# Sequence Changes in an Antibody Fv Against a STAS Domain-Containing Protein

The target was a STAS domain-containing protein from Planctomycetota, and the sequence used may be one domain of it. The binder was an antibody Fv, a heavy-chain and a light-chain variable domain. Every structure and every outcome below was computed; no assay was run, and whether any of these designs binds is unknown.

Target sequence: MPADYPPEIVKEGQVTVVALGPEYENLDEPRLDALTEVLLQVAETASPPVVVLDLSHTLFFGSAFIEVIFRMWNRLNHRDGGRFCICGLSEYCTEVLQVTHLDKLWETYANRDEAIKALNS

Starting design, heavy-chain then light-chain: VH: QVQLVESGGGSVQPGRSLRLSCEASGFTGKISVYHWVRQPPGKGLEWVSSILSLPDLIAYADSVKGRFTISRDNARNSLYLQMNSLRLEDTAFYYCAKLVIGVGEKGPLEAYWGQGTLVTVSS VL: QSVLTQPPSASGTPGQRVTISCSGSSSNIGRYYVYWYQQLPGTAPKLLIYRNDLRPSGVPDRFSGSRSGTSASLAISGLRSEDEADYYCAANDSSKKGPSVFGTGTKVTVL

In silico complex, binder last:
């Protein structure tokens, strides 16, 4: 099923940015299946495999979305030259990554511009 | 609603082993983080180990790495800490703590704590 | 330093204000949220303050927290006998693998 609210996907130099819109303020179960398909397709097909996940419009996510992020990251890591980071985390989502230790696994940046600079360097 | 009950504490000589258990009830969500935190009698708190339930990411304090092993059994809602090569400085109350991650919560990511189990290592 | 330093004790009479300092470093309090735990005698720690200065539901507003630079502070206003407990600060630390380093603890006595 296609996502009701597809993410914005743009390429900035060598970096593919996937940005979730305001419709994903709360990432809950009804929307995740279709979104997951899109996000994993980006992780499989981005060329080069250098991806930023922009969550600047997302205030809350839970365990189901954390699994999706992990699957994206894992697929990118299995590709030659694969790189992945997250930007625009809310205070709540930042705390989620800290308490799960995923902040020590995934690099995060305040905004898209900083993430793109980091991945282009 | 979440309740955690530790067991398996006791008195042992240095170099021996113990296995602690923590049984959890009231599970919601698929991802949670379990922690073991210890507190020597009359002293402060010290983090020991953590396990993230999905994926199984594990971390240990340097003081226990190589001697302690954290694990879990989702079918039994149980968390374990295998403690090998115990030392005098491992004497402490051992608490399990669990953080449950949900969608849409604006309050704290609450850690639920058990009541602790005492491990005494003495010759 | 991998430990958050607190005074070992603090005291006051009922109704007074008691403050507890928590001194850290740029690798912990300087970068990460501070949490405070209350531990009543013979019980497990209970979350009192999260994200530097927020209270969970059920925690009275006479408990307040703050963070400045690499230090944090817990204040208890209107001190009551039931506040007699040990208090711990906690924060993540970029130099450590665990979710938290804990403060050395402060025993609050109500005179």
């Amino acid at each position: 099923m296609p996502a009701d609210y597809p993410p914005e996907i743009v390429k900035e130099g060598q970096v593919t940015v996937v940005a979730l819109g305001p419709e994903y303020e709360n990432l809950d179960e009804p929307r995740l299946d279709a979104l997951t398909e899109v996000l994993l397709q980006v992780a499989e097909t981005a060329s080069p495999p250098v991806v930023v996940l922009d969550l600047s419009h997302t205030l809350f996510f839970g365990s189901a979305f954390i699994e999706v992020i992990f699957r994206m990251w894992n697929r990118l890591n299995h590709r030659d030259g694969g790189r992945f980071c997250i930007c625009g985390l809310s205070e709540y989502c930042t705390e989620v990554l800290q308490v799960t230790h995923l902040d020590k696994l995934w690099e995060t940046y305040a905004n898209r511009d900083e993430a793109i600079k980091a991945l282009n360097s | 609603q979440v309740q955690l009950v530790e067991s398996g504490g006791g008195s042992v000589q240095p170099g021996r082993s113990l296995r602690l258990s923590c049984e959890a009830s009231g599970f919601t969500g698929k991802i949670s983080v379990y922690h073991w935190v210890r507190q020597p009698p009359g002293k402060g708190l010290e983090w020991v180990s953590s396990i993230l339930s999905l994926p199984d990411l594990i971390a240990y304090a340097d003081s226990v790495k190589g001697r302690f092993t954290i694990s879990r059994d989702n079918a039994r809602n149980s968390l374990y800490l295998q403690m090998n090569s115990l030392r005098l400085e491992d004497t402490a109350f051992y608490y399990c703590a669990k953080l449950v991650i949900g969608v849409g919560e604006k309050g704290p990511l609450e850690a639920y704590w058990g009541q602790g189990t005492l491990v005494t290592v003495s010759s | 330093q991998s430990v958050l330093t607190q005074p070992p004790s603090a005291s006051g009479t009922p109704g007074q204000r008691v403050t507890i300092s928590c001194s850290g470093s740029s690798s912990n309090i300087g970068r990460y949220y501070v949490y405070w735990y209350q531990q009543l005698p013979g019980t497990a720690p209970k979350l009192l303050i999260y994200r530097n200065d927020l209270r969970p539901s059920g925690v009275p507003d006479r408990f307040s927290g703050s963070r400045s630079g690499t230090s944090a502070s817990l204040a208890i206003s209107g001190l009551r006998s039931e506040d007699e407990a040990d208090y711990y600060c906690a924060a993540n630390d970029s130099s450590k693998k665990g979710p938290s380093v804990f403060g050395t603890g402060t025993k609050v006595t109500v005179l």

Residues are numbered sequentially along each chain as shown, not by an antibody numbering scheme.

In the starting model, the heavy chain covered a largely hydrophobic patch of the target. Ile31 in CDR-H1 lay against target Ser63 and Ile66, and Ile101 in CDR-H3 against target Gly62, Ile66, Val96 and Thr100. Leu109, also in CDR-H3, met target Tyr92, Glu95, Val96 and Val99. The light chain sat over a more polar edge. Its Tyr35 hydrogen-bonded to target Glu95, its Arg51 formed a salt bridge with the same residue, and its CDR-L3 made several hydrogen bonds to target Lys104. This design was the first parent sequence.

## 1. Light-chain Y35T

With light-chain Y35T, the binder was expected to bind less tightly than the parent sequence, which stayed unchanged. Tyr35, in CDR-L1, had both hydrogen-bonded to target Glu95 and packed against it. The model did not place Thr35 reliably, so its contacts are unknown. Thr is smaller and lacks an aromatic ring, so it probably could not cover Glu95 as Tyr had.

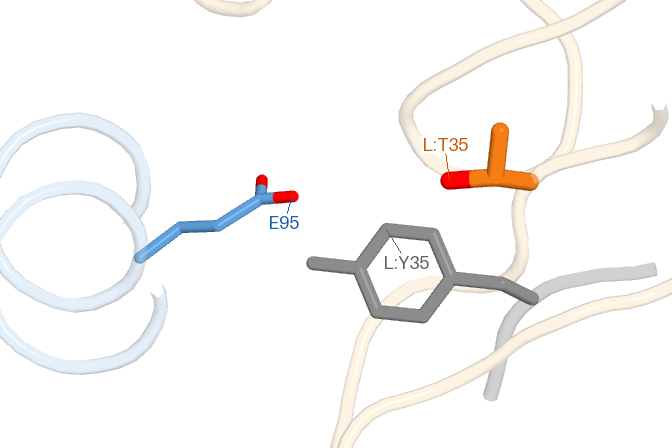
Close-up of light-chain Y35T with target Glu95; the old side chain is gray, the new one orange and the target residue blue. Each close-up shows one of several predicted models, with close polar atoms joined by dashes; the description keeps to bonds found in a majority of the models.

## 2. Heavy-chain I101W + light-chain Y32V

Once the heavy-chain I101W + light-chain Y32V variant was adopted, the binder was predicted to bind the target more loosely. The parent sequence was kept. Ile101, in CDR-H3, had packed on target Gly62, Ile66, Val96 and Thr100, while Tyr32, in CDR-L1, had packed on target Gln98. Neither replacement had a dependable modelled position. Trp may have been too bulky for the site Ile had filled, and Val may have covered Gln98 poorly, but the pair cannot show which mutation mattered.

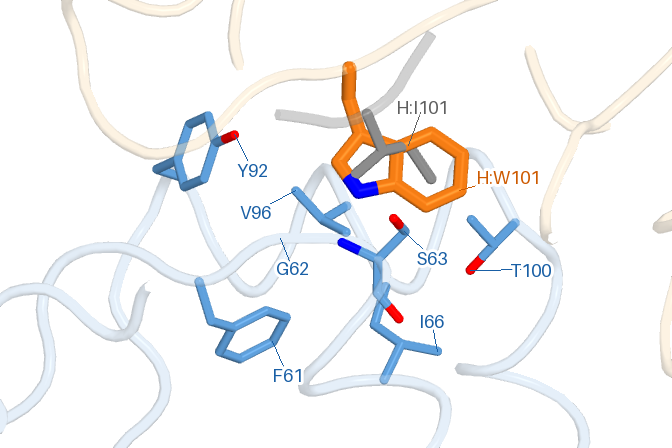
Close-up of heavy-chain I101W with target Phe61, Gly62, Ser63, Ile66, Tyr92, Val96 and Thr100.

## 3. Heavy-chain K30I + I31S

The predicted outcome of heavy-chain K30I + I31S was a loss of binding to the target, and neither mutation was carried forward. Both positions are in CDR-H1. The backbone of Lys30 had hydrogen-bonded to target Ser63, and the side chain of Ile31 had packed on target Ser63 and Ile66. The new residues could not be placed with confidence. Small, polar Ser is a weaker match than Ile for hydrophobic Ile66, which may have contributed, though the two mutations were not separated.

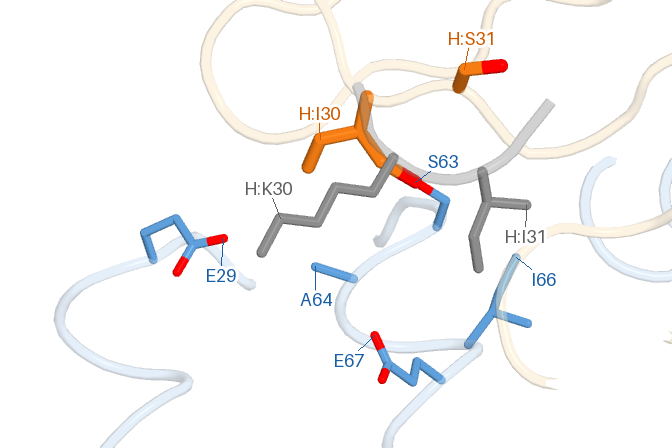
Close-up of heavy-chain K30I + I31S with target Glu29, Ser63, Ala64, Ile66 and Glu67.

## 4. Heavy-chain I101R

With heavy-chain I101R, the binder was expected to bind less tightly, so the starting design remained the parent sequence. Ile101 had lain in CDR-H3 against target Gly62, Ile66, Val96 and Thr100. No trustworthy contacts could be assigned to Arg101. The likely problem was placing a positive charge beside the hydrophobic side chains of Ile66 and Val96.

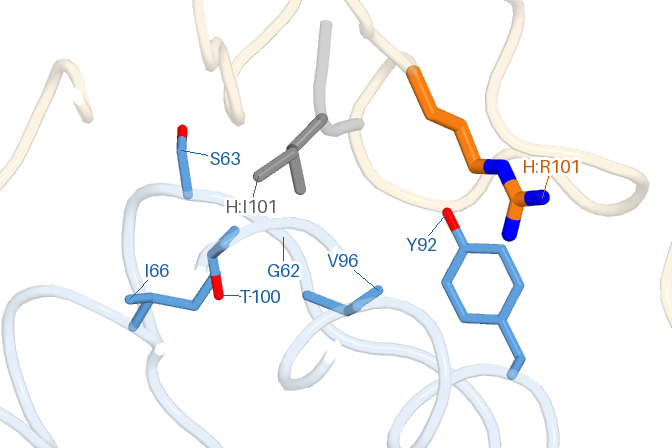
Close-up of heavy-chain I101R, with the variant laid onto the earlier design's pose and target Gly62, Ser63, Ile66, Tyr92, Val96 and Thr100 drawn.

## 5. Heavy-chain V33Q + G102A

Once the heavy-chain V33Q + G102A variant was adopted, the binder was predicted to bind the target more loosely, and the parent sequence did not change. Val33, in CDR-H1, had packed on target Thr100. Gly102, in CDR-H3, had hydrogen-bonded to target Tyr92 through its backbone. Where Gln33 and Ala102 would settle was left uncertain by the model. Ala is less flexible than Gly and might have disturbed the loop, but the loss cannot be assigned to either mutation.

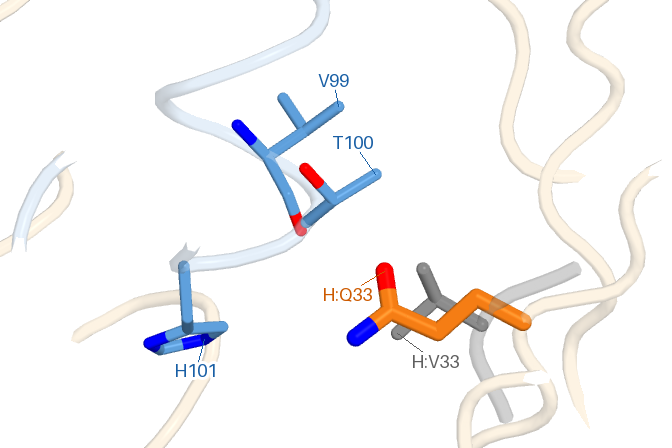
Close-up of heavy-chain V33Q with target Val99, Thr100 and His101.

## 6. Heavy-chain L109M + light-chain K97S

The predicted outcome of heavy-chain L109M + light-chain K97S was a loss of binding to the target, leaving the parent sequence as it was. Leu109, in CDR-H3, had packed on target Tyr92, Glu95, Val96 and Val99. Lys97, in CDR-L3, had used its backbone to hydrogen-bond to target Lys104. The positions of Met109 and Ser97 were both unclear. Met is also hydrophobic, and Ser still has a backbone, so the known contacts do not explain the loss or point to one mutation.

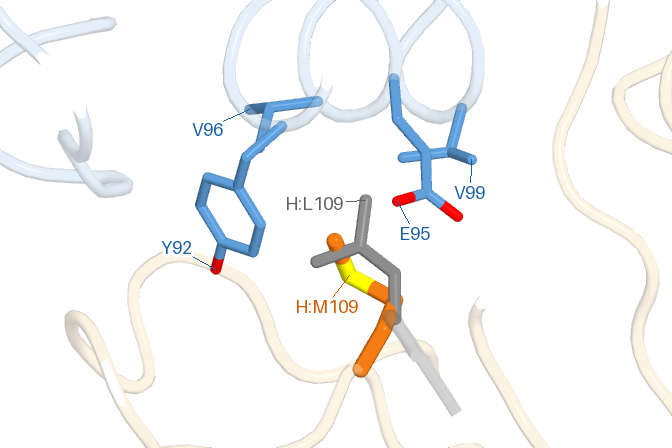
Close-up of heavy-chain L109M with target Tyr92, Glu95, Val96 and Val99.

## 7. Light-chain P99S

With light-chain P99S, the binder was expected to bind more tightly, and this mutation was carried into the new parent sequence. Pro99, in CDR-L3, had packed on target His101, whereas Ser99 only grazed it. Elsewhere, heavy-chain Ile101 gained packing on target Val99, and light-chain Asn92 exchanged its hydrogen bond with target Lys104 for one to the backbone of target Gln98. Heavy-chain Lys106 lost its packing on target Phe60. Ser is less rigid than Pro and may have let CDR-L3 resettle, but these mixed changes do not firmly explain the gain.

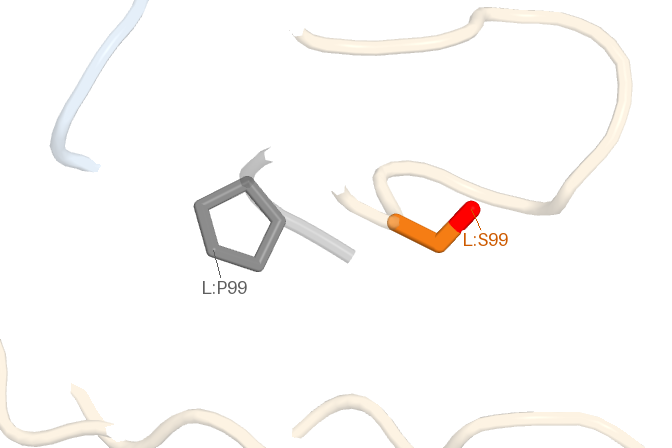
Close-up of light-chain P99S, with the old binder laid onto the new pose; no target residue is close enough to be drawn.

## 8. Heavy-chain E105P

Once the heavy-chain E105P variant was adopted, the binder was predicted to bind the target much more loosely. The parent sequence, with light-chain Ser99, was retained. Glu105, in CDR-H3, had made only slight contact with target Phe60, too little to account for so large a loss. Pro105 had no dependable position. Because Pro restricts the backbone, it may have upset the loop that carries other heavy-chain contacts.

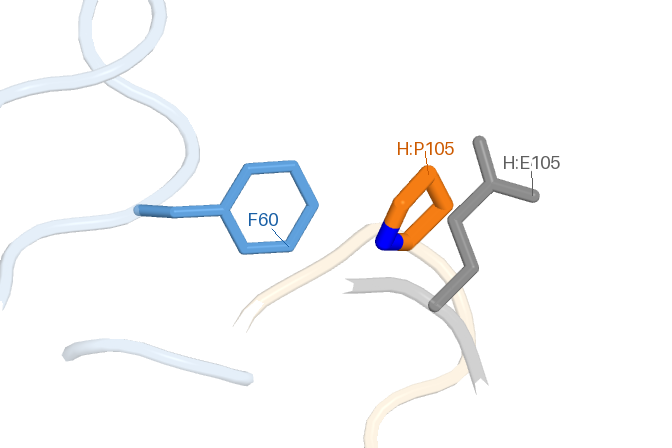
Close-up of heavy-chain E105P with target Phe60.

## 9. Light-chain R51L

The predicted outcome of light-chain R51L was a large loss of binding to the target, and Arg51 was retained in the parent sequence. From CDR-L2, Arg51 had packed on target Glu91, Tyr92 and Glu95 and formed a salt bridge with Glu95. Leu51 was not confidently placed, but it carries no charge and cannot form that salt bridge. Losing a positive charge beside two acidic target residues probably explains much of the drop.

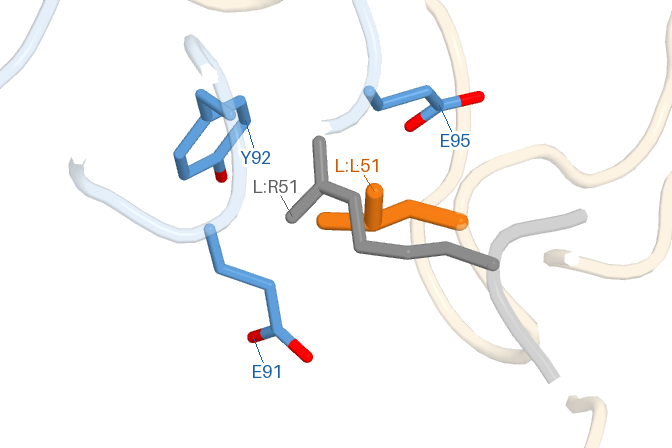
Close-up of light-chain R51L with target Glu91, Tyr92 and Glu95.

## 10. Heavy-chain L109Y

With heavy-chain L109Y, the binder was expected to bind just as tightly as the parent sequence, and the mutation was not carried forward. In the current parent, Leu109 of CDR-H3 packed on target Glu95; Tyr109 packed on target Val99 instead. The whole pose shifted. Heavy-chain Leu57 gained contact with target His101, and heavy-chain Pro108 with target Glu95, while light-chain Tyr33 lost its packing on target Thr94 and its backbone hydrogen bond to target Gln98. These gains and losses may have roughly cancelled.

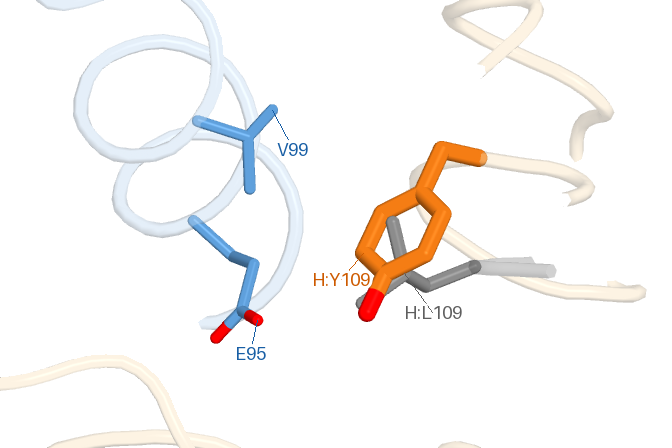
Close-up of heavy-chain L109Y with target Glu95 and Val99.

## 11. Heavy-chain I101F

Once the heavy-chain I101F variant was adopted, the binder was predicted to bind the target more tightly, and Phe101 joined Ser99 of the light chain in the parent sequence. Ile101 had packed on target Val96 and Val99. Phe101 kept both contacts and added target Tyr92 and Glu95. Its larger, still uncharged side chain probably covered more of this CDR-H3 site. That fits the earlier failure of charged Arg; the loss with still larger Trp came alongside another mutation and remains ambiguous.

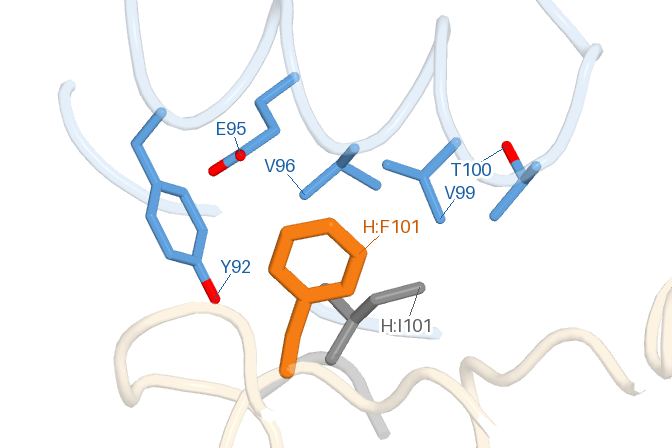
Close-up of heavy-chain I101F with target Tyr92, Glu95, Val96, Val99 and Thr100.

## 12. Light-chain S100I

The predicted outcome of light-chain S100I was a large loss of binding to the target, so the parent sequence was unchanged. Ser100, in CDR-L3, had only brushed target His101, and Ile100 held no lasting contact. The pose moved, and heavy-chain Phe101 lost its packing on target Tyr92, Glu95 and Val99. The bulkier Ile may have pushed the binder out of place, making the damage indirect.

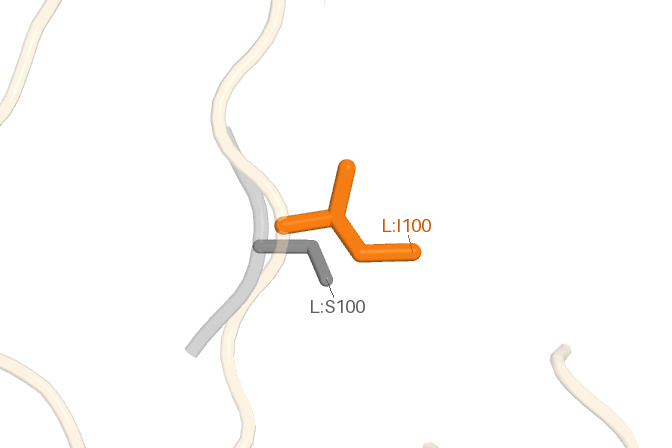
Close-up of light-chain S100I, with the old binder laid onto the new pose; no target residue is close enough to be drawn.

## 13. Heavy-chain I31V

With heavy-chain I31V, the binder was expected to bind less tightly, and Ile31 stayed in the parent sequence. This CDR-H1 residue had packed on target Gly62, Ser63, Ile66 and Val96. Val31 kept Ser63 and Ile66 but lost the other two. Heavy-chain Val33 gained packing on target Thr100, which evidently did not compensate in the prediction. The shorter side chain of Val probably filled the site less completely.

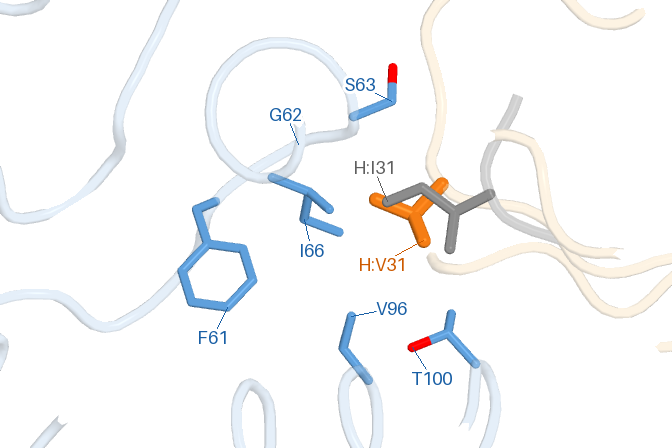
Close-up of heavy-chain I31V with target Phe61, Gly62, Ser63, Ile66, Val96 and Thr100.

## 14. Heavy-chain L57Y + light-chain Y33F

Once the heavy-chain L57Y + light-chain Y33F variant was adopted, the binder was predicted to bind the target more tightly, and both mutations entered the parent sequence. In CDR-H2, Leu57 had lightly touched target Thr100, His101, Leu102 and Leu105; Tyr57 packed firmly on His101. In CDR-L1, Phe33 kept Tyr33's packing on target Thr94, Glu95 and Gln98 and its backbone hydrogen bond to Gln98, and added packing on target Glu91. The larger aromatic ring at position 57 may have helped, but the two contributions were not separated.

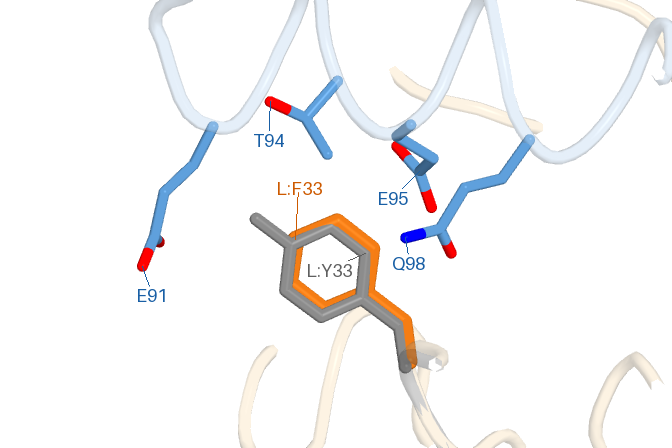
Close-up of light-chain Y33F with target Glu91, Thr94, Glu95 and Gln98.

## 15. Heavy-chain G102P + G104V

The predicted outcome of heavy-chain G102P + G104V was a large loss of binding to the target, and neither mutation was kept. In the current parent, neither Gly in CDR-H3 held a steady target contact. Pro102 only skimmed target Tyr92, and Val104 made no lasting contact. Both replacements are less flexible than Gly, so a disturbed loop is a plausible cause, although the pair does not show which mutation did the harm.

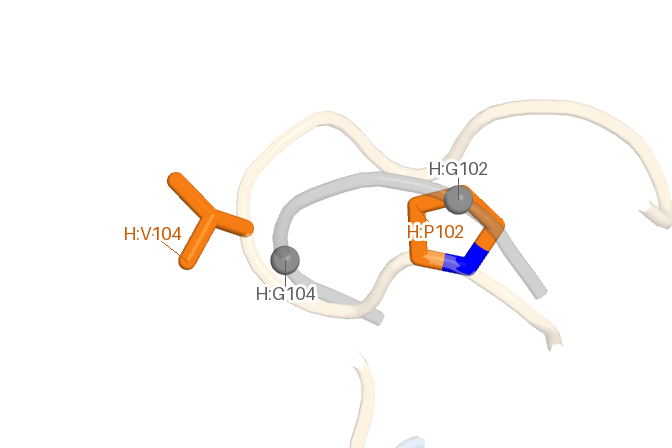
Close-up of heavy-chain G102P + G104V; no target residue is close enough to be drawn.

## Final design

The best design carried heavy-chain L57Y + I101F and light-chain Y33F + P99S, and was predicted to bind far more tightly than the starting design. Its modelled interface was confident.

Final design, heavy-chain then light-chain: VH: QVQLVESGGGSVQPGRSLRLSCEASGFTGKISVYHWVRQPPGKGLEWVSSILSLPDYIAYADSVKGRFTISRDNARNSLYLQMNSLRLEDTAFYYCAKLVFGVGEKGPLEAYWGQGTLVTVSS VL: QSVLTQPPSASGTPGQRVTISCSGSSSNIGRYFVYWYQQLPGTAPKLLIYRNDLRPSGVPDRFSGSRSGTSASLAISGLRSEDEADYYCAANDSSKKGSSVFGTGTKVTVL

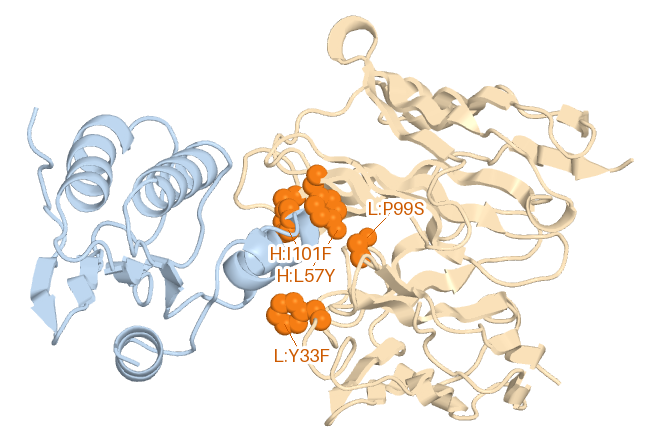
The whole final complex, with the target pale blue, the binder pale orange and the side chains that differ from the start shown as orange spheres.

## What this target wants from a binder

The predictions favored a hydrophobic heavy-chain center flanked by a light chain that answers the target's acidic residues. At heavy-chain position 101, Phe was preferred over Ile, covering target Tyr92, Glu95, Val96 and Val99. A charged Arg there is best avoided, while Trp was never tested alone. Heavy-chain position 31 favored Ile, since even the modest trim to Val was costly.

On the light chain, Arg51 should be kept for its positive charge facing target Glu91 and Glu95, and Tyr35 for its contacts with Glu95. An aromatic residue at light-chain position 33 and Tyr at heavy-chain position 57 were favored together, so their separate worth is unknown. Heavy-chain position 109 accepted Leu or Tyr about equally; Met was seen only within a losing pair.

Some positions mattered with little direct contact. In CDR-H3, Pro at position 105 was strongly disfavored, and replacing the glycines at 102 and 104 looked risky, though only in combinations. In CDR-L3, Ser was favored over Pro at position 99, while bulky Ile at position 100 was strongly disfavored. The predictions therefore favor preserving loop shape as carefully as the contacts themselves.